# Working through nanobody mutations against a Thiodictyon peptidase

The target is a peptidase from the bacterium Thiodictyon, and the chain shown may be only one domain of it. The binder is a nanobody (VHH) of 125 residues. Both chains are numbered sequentially from their first residue, so binder numbers won't match the usual antibody schemes.

Target: MTDHTPADTDCSRQEPYALQVLGEEMAPEFPHGCIVIVAPGDRRDPGSYVFAQVAGVRWFRKYVRDPQGAEYLIAEHPDYPPISLAGRDWDVLGVIVQRNIRRRIKHYP

Starting nanobody: QVQLVESGGGLVQAGGSLRLSCAASGRTSSIKAMGWFRQAPGKEREFVAAILRSGGRTYYADSVKGRFTISRDNAKNTVYLQMNSLKPEDTAVYYCAAEEQSYGSIVFNVGLAYWGQGTQVTVSS

Backbone model:
């Protein structure tokens, strides 16, 4: 059939795309069932929310740097441990620019 | 690469039950999660339920929790949605989706997922 399905399009490079958030890892800021919009790119400002790949595995997390410059991906929910990025093969795939909770929209810089 | 075919939709009275099936074919060994979404006329498509291949963990939208059950038959590469206590607001086209990406975070990438053609569910009062 046609190329109209979302799975046939590589929108991570040029166009924003949606992630359906499941579970509590990024609660309360990103509750279960919300939708986030990813703007593709390699921007990694500390404090931003990113979609990132670490050793071939993709994560939706907050990007932070400590005062010594060490880089981490952290969850909003405190029960989920930080991921140290030191010495890892990782990339930012994009930044979260929007959260949608049933039509209540929040934008992120 | 992956084809998804939904079945089991139809017309049912409120309070009734239906069971949807979604059979996957093609390169099914790469699928990491499958789920159901639905879209009512004039509304945005919304998440209904998902099941992870590894461990079988399930997730539900709050609006269906306790009434709908997602399950999987790995030998048949098929997921099911048992819908009980149906309400008129459950009326929608139900779409099956499959996700290939390895995620550490529990997300469903709607832009990269494979989608079925949909099956209509109509709940009359």
């Amino acid at each position: 059939m046609t190329d109209h399905t979302p799975a046939d399009t590589d929108c991570s490079r040029q166009e924003p795309y949606a992630l359906q958030v499941l579970g509590e890892e990024m609660a309360p800021e990103f509750p279960h069932g919300c939708i986030v919009i990813v703007a593709p790119g390699d921007r990694r400002d500390p404090g931003s929310y990113v979609f990132a790949q670490v050793a071939g595995v993709r994560w939706f997390r907050k990007y932070v740097r400590d005062p010594q410059g060490a880089e981490y991906l952290i969850a909003e929910h405190p029960d989920y441990p930080p991921i140290s990025l030191a010495g890892r093969d990782w990339d930012v795939l994009g930044v979260i620019v929007q959260r949608n909770i049933r039509r209540r929209i929040k934008h992120y810089p | 690469q992956v084809q998804l075919v939904e079945s089991g939709g139809g017309l049912v009275q409120a309070g009734g039950s239906l069971r949807l099936s979604c059979a996957a074919s093609g390169r099914t060994s790469s699928i990491k999660a499958m789920g159901w979404f639905r879209q009512a006329p004039g509304k945005e498509r919304e998440f209904v339920a998902a099941i992870l291949r590894s461990g079988g963990r399930t997730y539900y939208a709050d609006s269906v929790k306790g009434r709908f059950t997602i399950s999987r038959d790995n030998a048949k590469n098929t997921v099911y949605l048992q819908m009980n206590s149906l309400k008129p607001e459950d009326t929608a086209v139900y779409y099956c989706a499959a996700e290939e990406q390895s995620y550490g975070s529990i997300v469903f990438n709607v832009g990269l997922a494979y989608w079925g053609q949909g099956t209509q569910v109509t709940v009359s009062s």

Each effect below comes from comparing how a structure prediction model rates the interface before and after a change; the structures are computed too, and nothing here was measured.

In the starting model, CDR3 does most of the work. Its backbone pairs with two stretches of the target: S102 and G104 with R58, and I106, F108 and V110 with L22, Q20 and A18. Among the side chains, Q101 and Y103 lie on R58, S105 reaches F60 and R61, V107 covers F60, and N109 sits by Y17 and L19. Outside CDR3, F37 and F47 rest on Q20, F47 also touches L22, Y59 covers L22, G23 and H32, and the backbone of Y60 hydrogen-bonds to H32.

## I106A

This variant replaces the isoleucine at 106, in the middle of CDR3, with alanine. The mutation is computed to be strongly favorable, so A106 joins the parent. I106 sat against the target's L22 and paired with it through the backbone. A106 does both as well, with much less side chain. The listed contacts therefore don't show a gain; F37 even lets go of Q20. A plausible reading is that the larger side chain was crowded here.

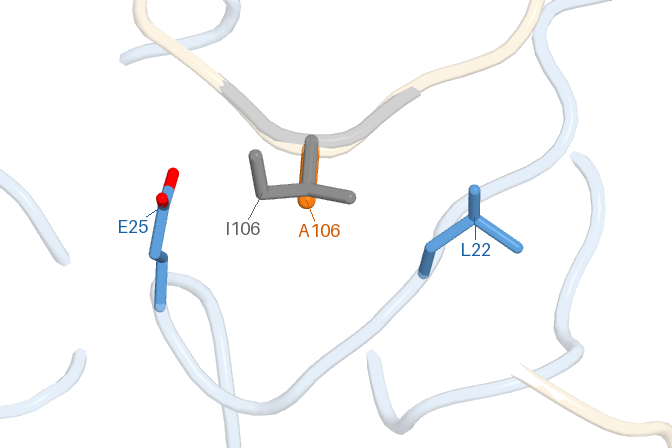
Close-up of I106A with target residues L22 and E25; the old side chain is gray, the new one orange and the target blue. These views use one predicted model apiece and draw its polar contacts as dashes; the text counts only contacts that most of the models share.

## S102R

Here the serine at 102, early in CDR3, becomes arginine. The predicted effect is neutral, and the parent keeps S102. The serine met the target only through backbone pairing with R58. Arginine preserves that pairing and lays its long side chain on V57. The extra contact brings no predicted benefit, perhaps because a charged group gains little from a hydrophobic valine.

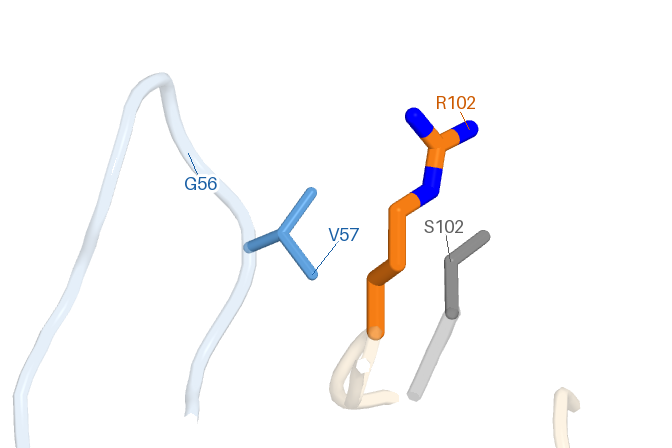
Close-up of S102R with target residues G56 and V57.

## N109F

This mutation puts phenylalanine in place of asparagine at 109, near the end of CDR3. It ranks far worse, and N109 stays. The asparagine sits against Y17 and L19 of the target; the phenylalanine touches both and reaches F51 too. However, the neighboring V110 loses its backbone pairing with A18. The large ring probably fits only by disturbing the loop beside it.

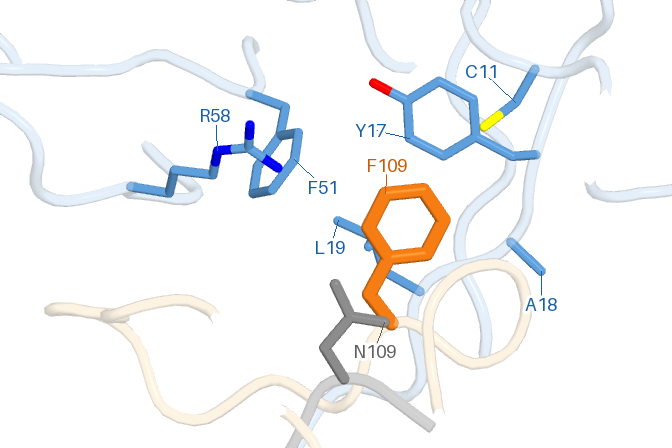
Close-up of N109F with target residues C11, Y17, A18, L19, F51 and R58.

## S105V

The serine at 105, at the center of CDR3, changes to valine. This is disfavored by the calculation, so the parent is unchanged. S105 touches W59 and F60, and its side chain hydrogen-bonds to the backbone of F60 and to R61. Valine still rests on W59 and F60 and adds E25, but it can't form either hydrogen bond. V107 also loses its contact with F60. The missing hydroxyl is the likely cost.

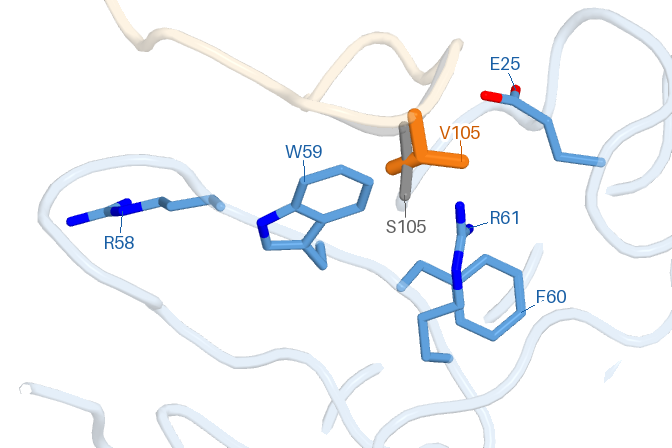
Close-up of S105V with target residues E25, R58, W59, F60 and R61.

## K32N/A106V

Two mutations come together here: asparagine for lysine at 32 in CDR1, and valine for alanine at 106. The pair is predicted to diminish binding, and neither is kept. Residue 32 has no lasting contact with the target before or after. V106 retains both the backbone pairing and the side-chain contact with L22, so the contacts don't explain the loss. Extra bulk at 106 is a reasonable suspect, but this variant can't separate the two changes.

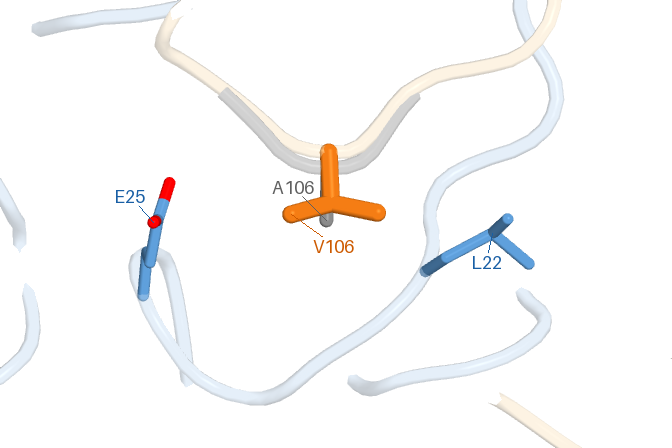
Close-up of A106V with target residues L22 and E25.

## S105I

Position 105 now takes isoleucine instead of serine. The predicted effect is negative, and S105 remains in the parent. Isoleucine lies against E25, W59 and F60, while the serine's hydrogen bonds to the F60 backbone and to R61 disappear, as does V107's contact with F60. As with valine, more hydrophobic surface doesn't seem to repay the lost polar contacts.

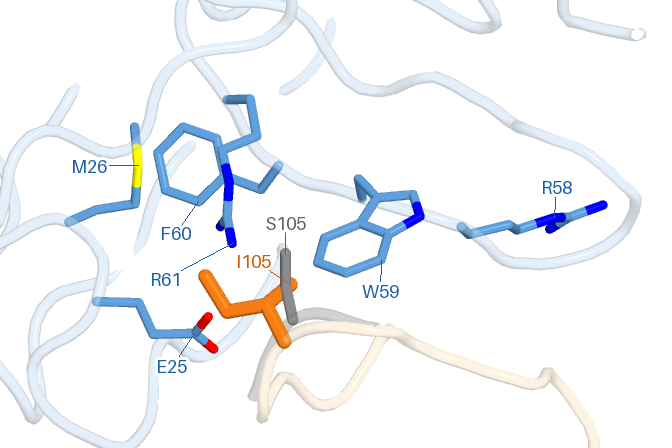
Close-up of S105I with target residues E25, M26, R58, W59, F60 and R61.

## Y103F/A106S

This variant joins phenylalanine for tyrosine at 103 with serine for alanine at 106. It ranks worse than the parent, which carries on without either. F103 rests on F51 and R58 just as Y103 did. S106 keeps its L22 contacts, and its backbone gains a hydrogen bond to E25. Nothing in those contacts accounts for the decline, and the two mutations can't be told apart.

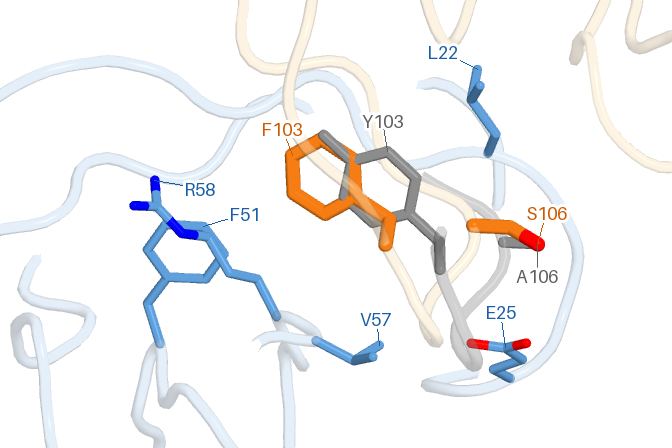
Close-up of A106S and Y103F with target residues L22, E25, F51, V57 and R58.

## S105G

Glycine replaces serine at 105, removing the side chain altogether. The calculation finds this unfavorable, and the serine stays. The hydrogen bonds to the F60 backbone and R61 go, leaving only loose contact with E25, R58, W59 and R61. G111 gains a backbone pairing with A18, which doesn't make up the difference. Glycine, valine and isoleucine vary in size but all lack the hydroxyl, which supports the idea that it matters.

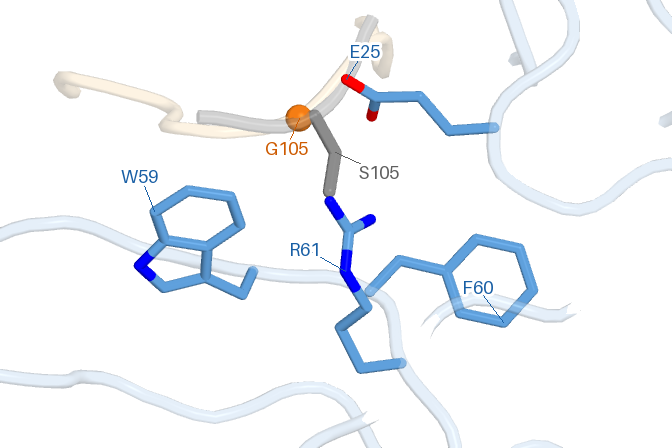
Close-up of S105G with target residues E25, W59, F60 and R61.

## Y103T

At 103, threonine takes the place of tyrosine. The mutation is predicted to boost binding, and the parent now carries A106 and T103. On contacts alone this is surprising: Y103 lay on F51 and R58, whereas T103 only grazes V57 and R58. Perhaps the bulky ring was a poor fit, and a smaller polar residue suits the spot better, but the listed contacts don't demonstrate it.

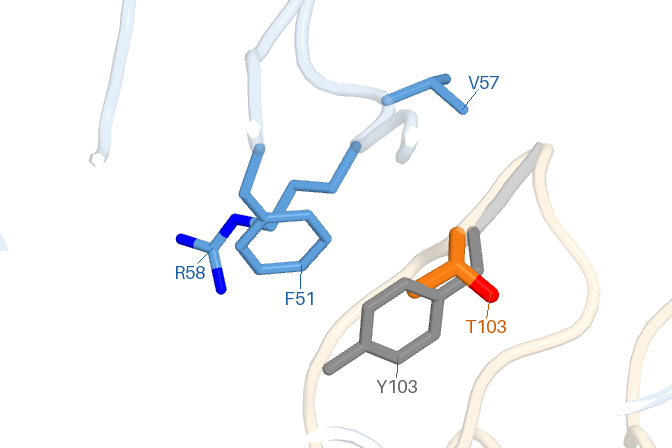
Close-up of Y103T with target residues F51, V57 and R58.

## F108W

This variant swaps phenylalanine for tryptophan at 108, toward the end of CDR3. It is computed to be strongly unfavorable, so F108 is retained. F108 pairs with the target's Q20 through its backbone. The model doesn't place W108 reliably, so there are no new contacts to interpret. Tryptophan's larger ring system may simply not fit.

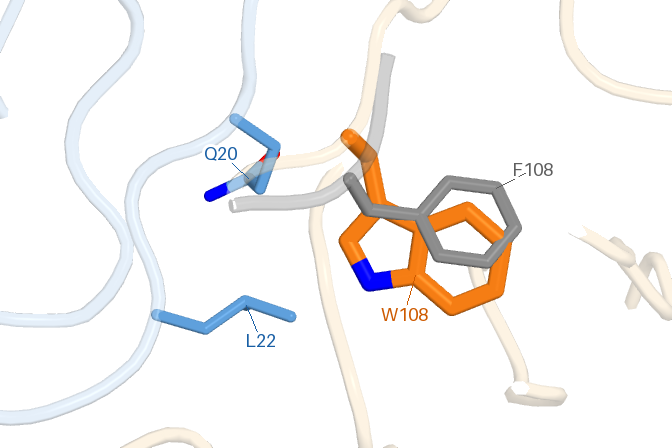
Close-up of F108W with target residues Q20 and L22.

## T103N

The threonine at 103 becomes asparagine. The calculation sees essentially no change, and the parent keeps T103. Threonine lightly touches V57 and R58; asparagine does the same and adds a light touch on F51. Both are small and polar, which may be why the model hardly distinguishes them.

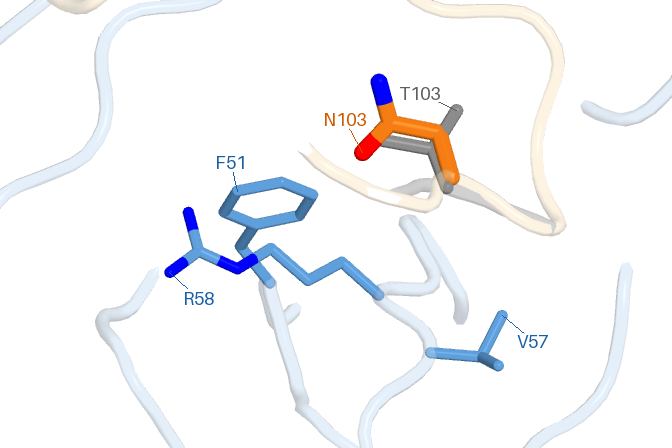
Close-up of T103N with target residues F51, V57 and R58.

## S102K/L112E

Two CDR3 mutations arrive together: lysine for serine at 102, and glutamate for leucine at 112. The pair is favored by the calculation, and both enter the parent alongside A106 and T103. K102 keeps the backbone pairing with R58 and rests on V57. L112 had no lasting target contact, while E112 forms a salt bridge with R58. Opposite charges make that an attractive explanation, but neither mutation was tested alone, so the credit is shared.

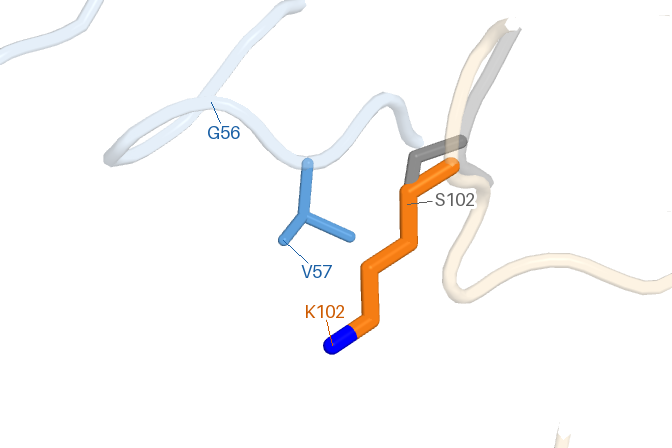
Close-up of S102K with target residues G56 and V57.

## N109V

Valine replaces asparagine at 109. This ranks worse, and N109 stays put. V109 still meets Y17 and L19 and extends to F51, and the binder's E99 gains a salt bridge with R58. The added contacts don't bring a better prediction. Since phenylalanine failed here too, the site may favor a polar side chain.

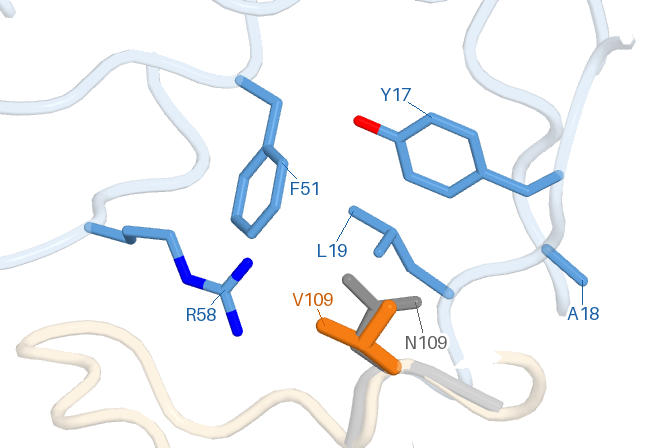
Close-up of N109V with target residues Y17, A18, L19, F51 and R58.

## Y59T/A106L

This variant combines threonine for tyrosine at 59 in CDR2 with leucine for alanine at 106. The predicted effect is strongly negative, and the parent is unaltered. Y59 covers L22 and G23; the smaller T59 reaches only L22. L106 keeps its L22 contacts but loses the backbone hydrogen bond to E25 that A106 has in the current parent. F37 regains Q20, to no evident advantage. Either mutation could be responsible.

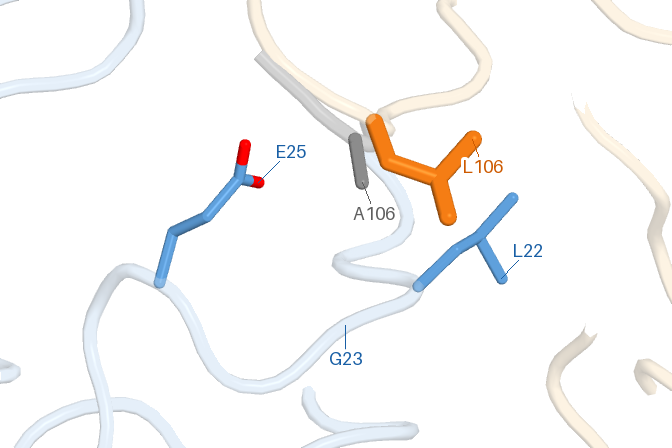
Close-up of A106L with target residues L22, G23 and E25.

## A106V

Valine at 106 is now the only change. It is strongly disfavored by the calculation, so A106 holds its place. V106 keeps every contact alanine made, with L22 and with the backbone hydrogen bond to E25, and V107 additionally touches L19. The contacts leave the drop unexplained; as with isoleucine, side-chain bulk is the simplest inference.

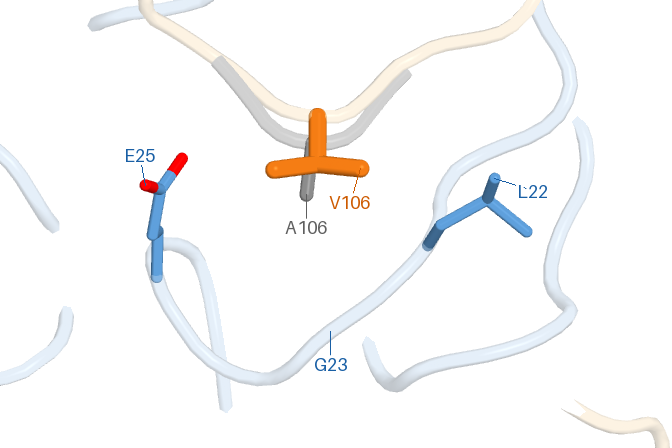
Close-up of A106V with target residues L22, G23 and E25.

## A106V/N109V

Here valine goes in at both 106 and 109. The pair is computed to be unfavorable, and neither mutation is adopted. V106 loses the hydrogen bond to E25, and V107 loses F60. V109 adds F51, F37 touches Q20, Y59 touches H32, and E99 forms a salt bridge with R58. Several contacts are gained, yet the prediction still falls, in line with each valine on its own.

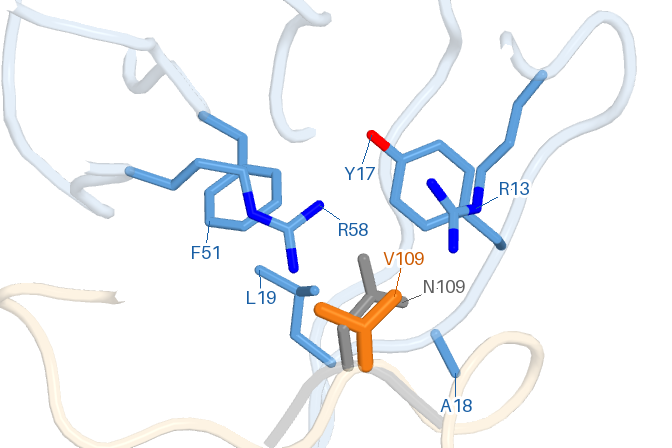
Close-up of N109V with target residues R13, Y17, A18, L19, F51 and R58.

## The resulting design

The best design overall is the parent carrying I106A, Y103T, S102K and L112E. It ranks far better than the starting nanobody, and its interface is modelled with confidence. In this final model, the T103 side chain also hydrogen-bonds to the backbone of R58.

Final nanobody: QVQLVESGGGLVQAGGSLRLSCAASGRTSSIKAMGWFRQAPGKEREFVAAILRSGGRTYYADSVKGRFTISRDNAKNTVYLQMNSLKPEDTAVYYCAAEEQKTGSAVFNVGEAYWGQGTQVTVSS

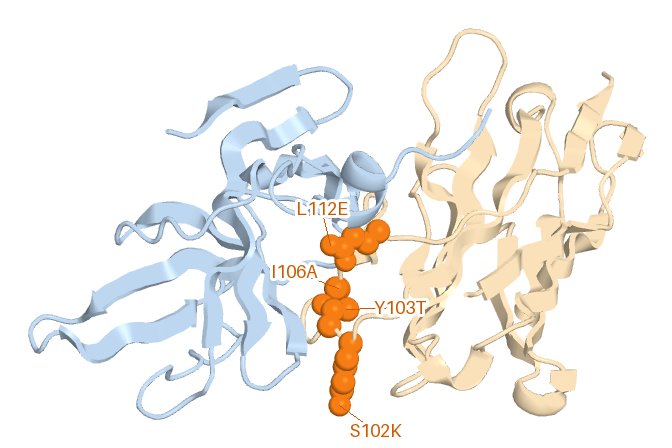
The whole final complex, with the target pale blue, the binder pale orange and the side chains that differ from the start as orange spheres.

## What this target wants from a binder

The predictions favor a CDR3 whose backbone pairs with A18, Q20, L22 and R58 of the target, with side chains that don't crowd that pairing. At 106, beside L22, that means alanine: isoleucine and valine both fare worse, while leucine and serine were seen only alongside other mutations. At 105 it means serine, whose side chain bonds to the F60 backbone and R61; valine, isoleucine and glycine all lose those bonds and rank worse.

Position 109, by Y17 and L19, favors asparagine over valine or phenylalanine, even though both reach F51 as well. Position 108 favors phenylalanine over tryptophan. At 103, near R58, small polar threonine or asparagine does better than tyrosine.

Around R58, the predictions favor lysine at 102 together with glutamate at 112, though their separate shares are unknown. Arginine at 102 alone was neutral in an earlier parent. Y59 is worth keeping for its cover over L22 and G23, with the caution that its replacement was tested only in a pair. F47 and Y60 also touch the target but were never varied.

What to avoid is bulk at 106, loss of the hydroxyl at 105, and hydrophobic replacements at 109. More contacts aren't a reliable guide either: several variants gained some, even a salt bridge to R58, and still ranked worse.